# Design review: a minibinder for pyridoxamine 5'-phosphate oxidase

The target was pyridoxamine 5'-phosphate oxidase from Flavisolibacter.

Target sequence: MIGHLTETECKGFLKKEIVGRIGCSVNDETYVVPVNYLFDGNNIIAHSQEGKKIEMMRLNPKVCFEADDMKTLKNWRSVIAWGTYKEITDDTEKWDTLHNFVNRMMHFKFSETALPPEIMPQRMHPRSGKLKTVVFKIIIDKLTGRYEIEDE

Starting binder: QEKREIIILIFKVAFKIFEEILNDLEEYLEENGDKDEDAEEVEEFKEELKENKKQLKKMKKKFLKKQ

Modelled complex:
């Protein structure tokens, strides 16, 4: 059976996955790369070193994002999001985003067995926002999903 | 089996973030340490992150042994 995911199902899927692909383009050059991400209910949150995808998304912030769990050719889900790259440059927001990213990644898999320890300092250092690490989000404008489930 | 592989990936991501931040702080200190009144606080923050990274490594070893 092939079908479409509802928006709620798309968001639920994005919350469960932590790897996807960003598609970006500048002047008819297209580029697709994998990314580790977290979905916060509204946005795709990620971090990166400087590089080609960051340079391209700064020039053209209109991007797409895809995540899937392609287990077999007849059992899969795929979600595509179209959105806008927004780099987080405010020092406080950048630190809060990184702090939340690390803690949510750890809580994502440890909440069922034990309380995870605090692994990043809660306080922001005044110079943290000058780090070369790029933190960004994709503000989602459109979200679609498809699936196939093998009939029994 | 998939649970173990996801756990390994989560630790890899956390370590990558720590390493990136630590490298950025070390470069900052080398470029600005003489000129920055906050250099001591940056150094203290860097040392705190190193300690947290050490604790994360201990967690990884403990968790993977139970799997």
């Amino acid at each position: 059976m092939i079908g479409h995911l509802t928006e709620t199902e798309c968001k639920g899927f994005l919350k469960k996955e932590i790897v996807g692909r960003i598609g970006c383009s500048v002047n008819d050059e297209t580029y697709v790369v994998p990314v580790n991400y977290l979905f916060d209910g509204n946005n795709i949150i990620a971090h990166s070193q400087e590089g080609k995808k960051i340079e391209m998304m700064r020039l053209n912030p209109k991007v797409c994002f895809e995540a899937d769990d392609m287990k077999t050719l007849k059992n899969w889900r795929s979600v595509i999001a179209w959105g806008t790259y927004k780099e987080i440059t405010d020092d406080t927001e950048k630190w809060d985003t990184l702090h939340n990213f690390v803690n949510r990644m750890m809580h994502f898999k440890f909440s069922e067995t034990a309380l995870p320890p605090e692994i990043m300092p809660q306080r922001m250092h005044p110079r943290s926002g000058k780090l070369k690490t790029v933190v960004f989000k994709i503000i989602i404008d459109k979200l679609t999903g498809r699936y196939e489930i093998e009939d029994e | 089996q998939e649970k173990r592989e996801i756990i390994i990936l989560i630790f890899k991501v956390a370590f990558k973030i720590f390493e990136e931040i630590l490298n950025d702080l070390e470069e900052y200190l080398e470029e600005n340490g003489d000129k920055d009144e906050d250099a001591e606080e940056v150094e203290e923050f860097k040392e705190e992150l190193k300690e947290n990274k050490k604790q994360l490594k201990k967690m990884k070893k403990k968790f993977l042994k139970k799997q």

Every complex described here was modeled, so all contacts and binding outcomes are predictions rather than measurements.

## Contacts along both helices

Step 1 made the binder mutations F11->A, D24->Q and L25->R. F11 had rested on target M106 and F110, D24 had touched target L131 and hydrogen-bonded to the K132 backbone, and L25 had no regular partner. The result was a predicted loss against the starting design, which remained the incumbent. The variant could not be placed reliably; removing an aromatic contact may have contributed.

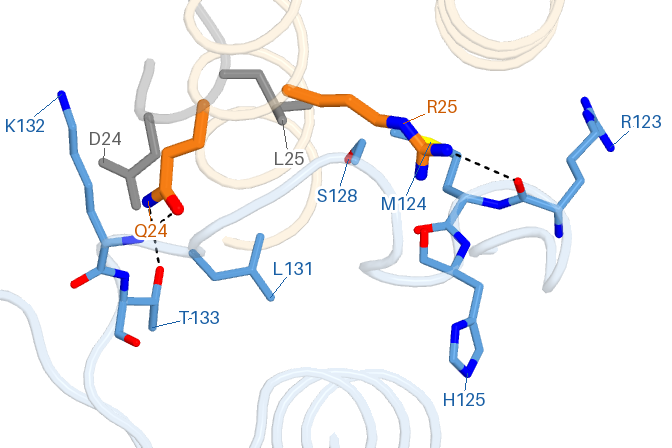
D24->Q and L25->R near target L131, K132 and T133, with old side chains gray, new ones orange and target residues blue. Only one of the repeated predictions is pictured each time, with dashes for its possible hydrogen bonds; only those that persist from model to model count as bonds in the text.

Step 2 tried E27->I, E48->L and L56->E. E27 had formed a salt bridge with target K132, while E48 lay against target P121 and L56 against target M106. This too was a predicted loss, with no dependable binding geometry. Giving up a charge pair or putting a carboxylate beside methionine could each have been costly.

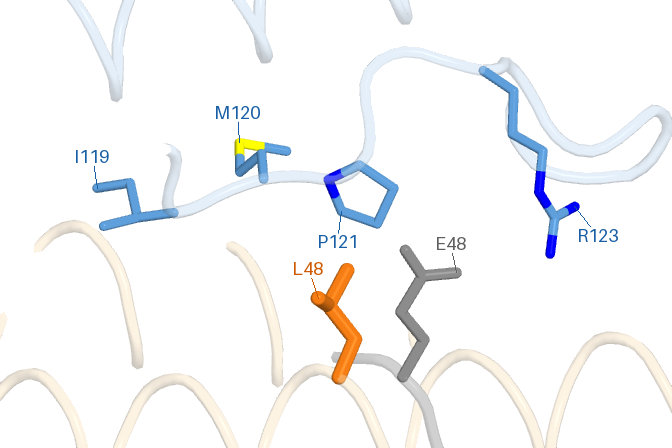
E48->L near target P121 and R123, overlaid on the earlier design's pose.

Step 3 combined F11->M, E41->F and N52->Y. F11 had contacted target M106 and F110, E41 had touched target H125, and N52 had hydrogen-bonded to the target I119 backbone. A predicted loss followed. The placement was uncertain, so the new rings could not be judged separately from the lost ring and hydrogen bond.

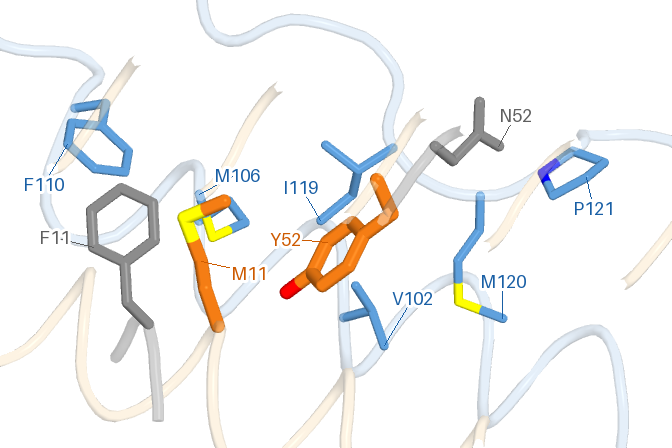
N52->Y and F11->M near target M106, F110 and I119, overlaid on the earlier design's pose.

Step 4 introduced I10->R, E41->D and F63->Y. In helix 1, I10 had sat among target I18, M105, M106 and K109; in helix 2, E41 had met target H125 and F63 target F110. The set gave a large predicted gain and became the incumbent.

R10 lay against target I18, M105 and F108 and hydrogen-bonded to the backbone of R104 and M105. Y63 stayed on target F110, D41 had no consistent partner, and binder I7 and F11 picked up target F108. Arginine can bury its aliphatic stem while its tip binds carbonyls exposed at a helix end. That was a plausible source of the gain, though R10 was never tested alone.

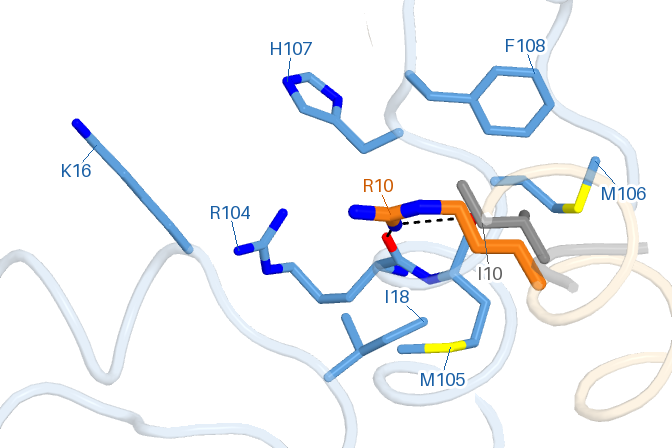
I10->R beside target I18, R104, M105 and F108.

Step 5 made F11->V, E20->Q and D38->Y. F11 had by then been touching target M106 and F108, E20 had met target Q49, and loop residue D38 had paired with target R127. The outcome was a predicted loss. The binder shifted: V11 kept both partners and added target L115, Q20 only grazed the target, and Y38 touched R127 without a salt bridge. Binder F45 also left target W95. The lost charge pair or the shift may have outweighed the new contacts.

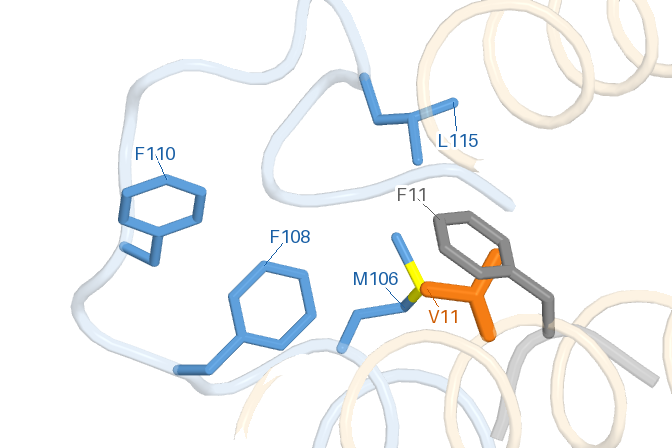
F11->V near target M106, F108 and L115.

## The hydrophobic middle and its flanks

Step 6 changed only L49->V, at a helix 2 position that had contacted target M120. It produced a predicted loss. V49 met target M124 instead, while binder F45 lost target W95 and binder L56 lost target M106. The shorter, beta-branched side chain probably altered how the helix sat.

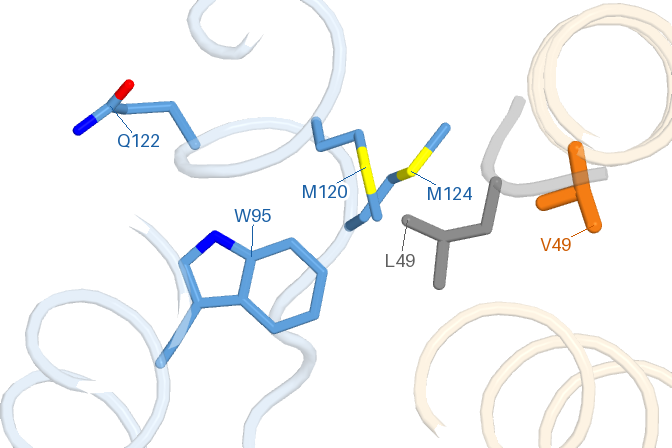
L49->V near target M120 and M124.

Step 7 tested I21->R, where the helix 1 isoleucine had nestled among target W95, L98 and L131. The predicted loss was large, and no trustworthy arrangement emerged. Those greasy neighbors likely offered nothing to compensate for burying a charge.

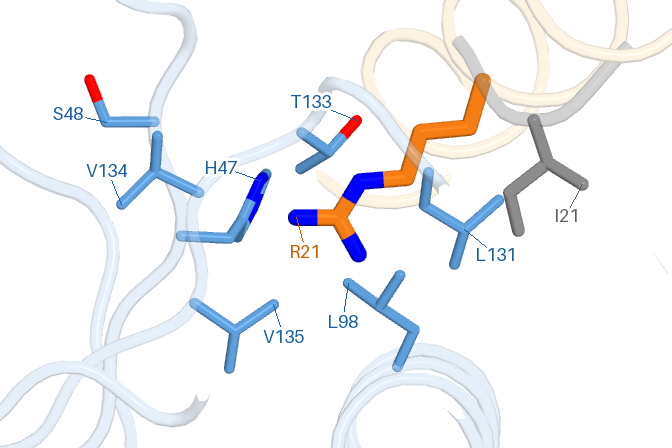
I21->R near target L98 and L131, overlaid on the earlier design's pose.

Step 8 brought together I17->R, E37->L and D38->Q. I17 had lain against target H47, L98, F101 and V102, E37 had no lasting contact, and D38 had been paired with target R127. Again there was a large predicted loss without a settled pose. Arginine in a mostly nonpolar site was a reasonable suspect, as was neutralizing D38.

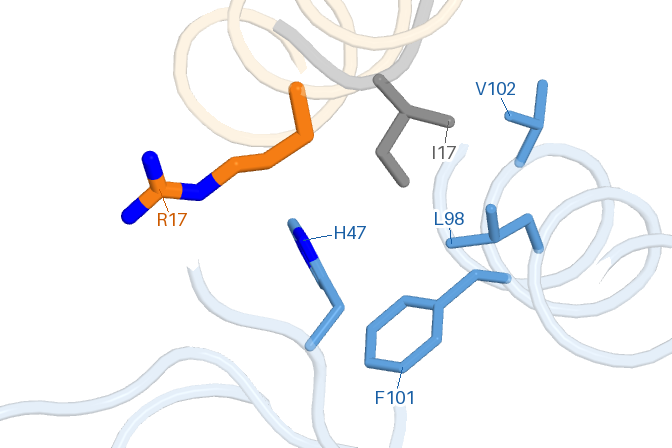
I17->R among target H47, L98, F101 and V102, overlaid on the earlier design's pose.

Step 9 made the single mutation M59->A, late in helix 2, where methionine had touched target P116, P117 and I119. A predicted gain made this variant the incumbent. A59 only brushed target F110, but farther away binder D41 gained a salt bridge to target R123 and a hydrogen bond to the R127 backbone. Binder Y28 reached target K130, while E20 lost target Q49. Removing bulk may have let the neighboring target loop settle better along the helix.

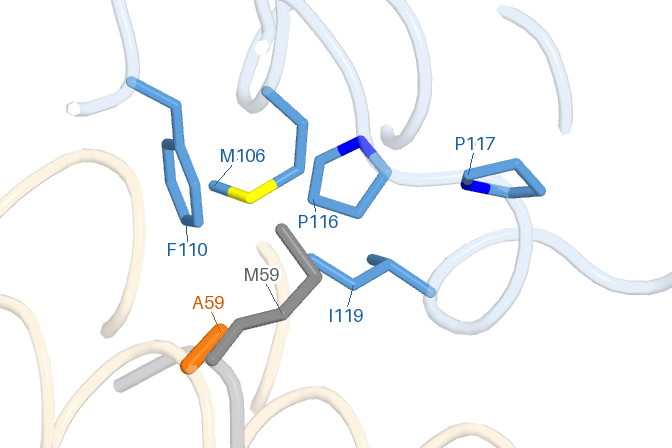
M59->A near target F110, P116, P117 and I119.

## The loop around target R123 and R127

Step 10 applied F15->L, D41->E and A59->E. F15 had no persistent partner, D41 had been salt-bridged to target R123 and R127 and hydrogen-bonded to their backbone, and A59 had skimmed target F110. Together they yielded a predicted loss. E41 bonded to target H125 in place of the arginines, and neither L15 nor E59 held a contact. Glutamate kept the charge but perhaps had the wrong reach, although the other mutations could have contributed.

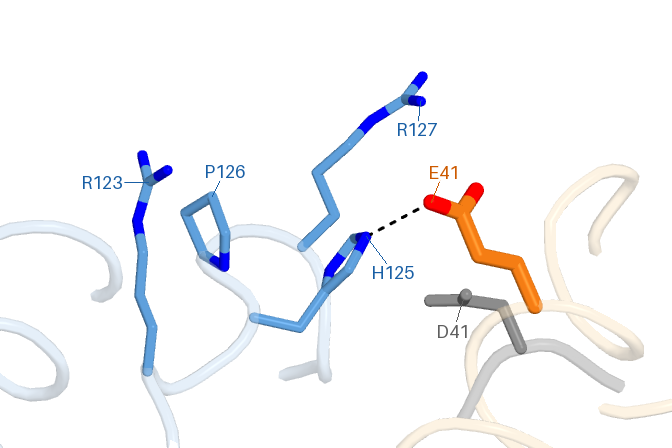
D41->E near target R123, H125 and R127.

In step 11, V42->M replaced a helix 2 valine that had rested on target S128. This alone caused a large predicted loss. M42 met target P126 instead, binder D41 no longer nestled against target R127, and binder Y28 left target G129. The longer side chain probably displaced the loop.

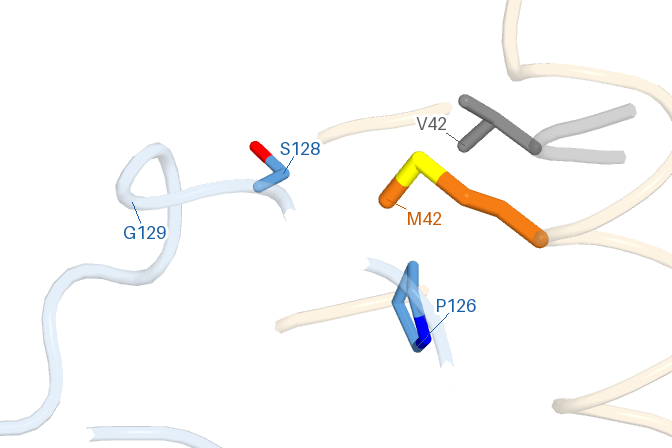
V42->M beside target P126, S128 and G129.

Step 12 examined F45->Y, a ring that had been surrounded by target W95 and the stretch from R123 to P126. The added hydroxyl brought a large predicted loss. Y45 retained only target M124 and H125, suggesting a site too tight or too nonpolar for tyrosine.

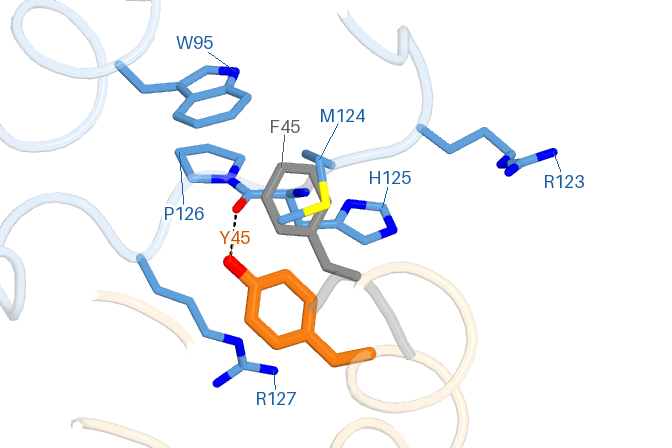
F45->Y near target W95, M124, H125 and P126.

## Helix 1 near target I18, with helix 2 positions

Step 13 comprised L9->H, E27->Q and D41->S. L9 had covered target I18, E27 had paired with target K132, and D41 with target R123 and R127. The variant showed a large predicted loss and could not be positioned with certainty. Removing acids opposite basic residues was a likely cause, possibly compounded by the more polar histidine.

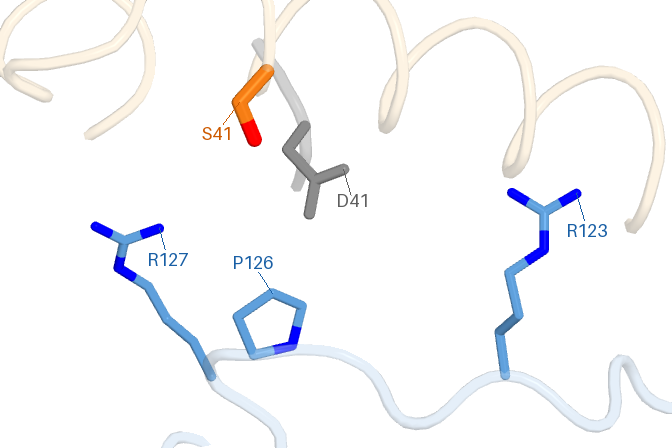
D41->S near target R123, P126 and R127.

Step 14 made R10->Q, Q55->M and L56->P. R10 had bound the target backbone at R104 and M105, Q55 had no regular contact, and L56 had touched target I119. A large predicted loss resulted, with the binding mode unresolved. Proline could have disrupted helix 2, so this did not establish the value of R10.

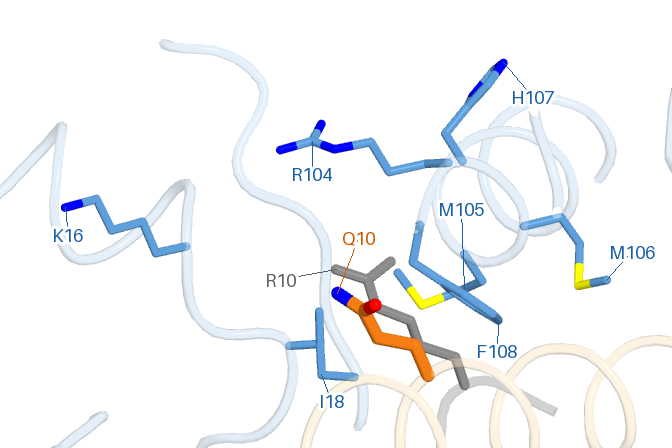
R10->Q beside target I18, R104, M105 and F108.

Step 15 tried L9->W, D41->W and E48->Y. L9 had leaned on target I18, D41 had engaged target R123 and R127, and E48 had also been salt-bridged to R123. Here too the predicted loss was large, and the modeling gave no credible placement. The aromatics removed charge pairs and may also have crowded the loop.

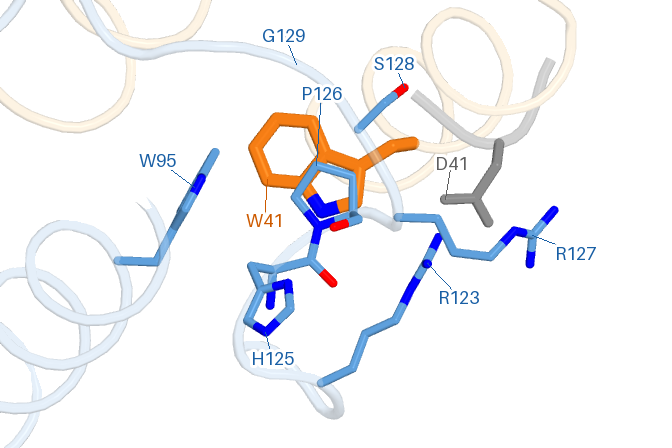
D41->W near target R123, P126 and R127, overlaid on the earlier design's pose.

Step 16 introduced V13->I, Q55->K and Q67->N. V13 had contacted target N36, F101 and M105, while neither glutamine had a stable partner. The combination earned a predicted gain and became the incumbent. I13 kept target N36 and M105, K55 came lightly against target E118 and I119, N67 stayed free, and binder E20 regained target Q49. Fuller packing or attraction to E118 may have helped, but the contacts did not clearly explain the gain.

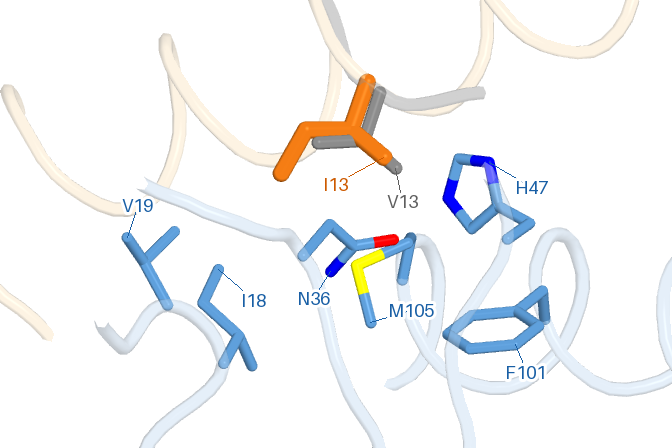
V13->I near target N36, F101 and M105.

## What the target favors

The step 16 design was the best overall, a large predicted gain over the start with a confidently modeled interface. It carried I10->R, E41->D, F63->Y, M59->A, V13->I, Q55->K and Q67->N.

Final binder: QEKREIIILRFKIAFKIFEEILNDLEEYLEENGDKDEDAEDVEEFKEELKENKKKLKKAKKKYLKKN

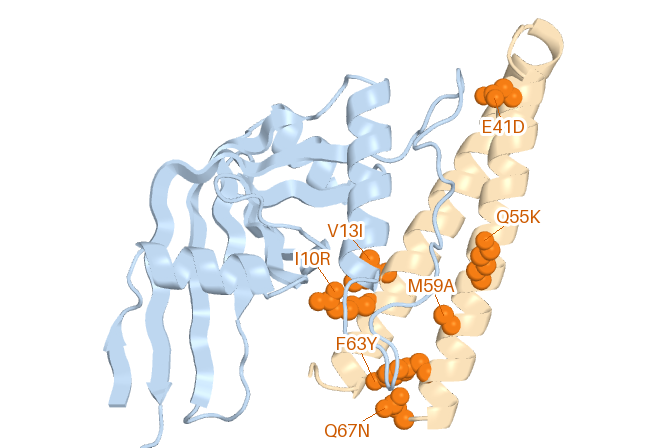
The final complex, with the target pale blue, the binder pale orange and side chains that differ from the start as orange spheres.

The predictions favor a nonpolar center, with binder I17 and I21 against the target helix bearing W95, L98, F101 and V102, and binder F45 between target W95 and the P121 to P126 loop. Single mutations supported isoleucine over arginine at binder position 21, phenylalanine over tyrosine at 45, valine over methionine at 42, leucine over valine at 49, and alanine over methionine at 59.

Around that center, they favor acids facing the target's basic residues: binder D38, D41 and E48 toward target R123 and R127, and binder E27 toward target K132. Near target M105 to F110, they favor binder R10 for backbone hydrogen bonds, with I13 and the aromatics F11 and Y63 for packing. These preferences came from combined mutations and are less certain.

On this evidence, a binder should avoid charge in the hydrophobic center, extra bulk at positions 42, 45 and 59, loss of the acidic partners, and probably proline within helix 2.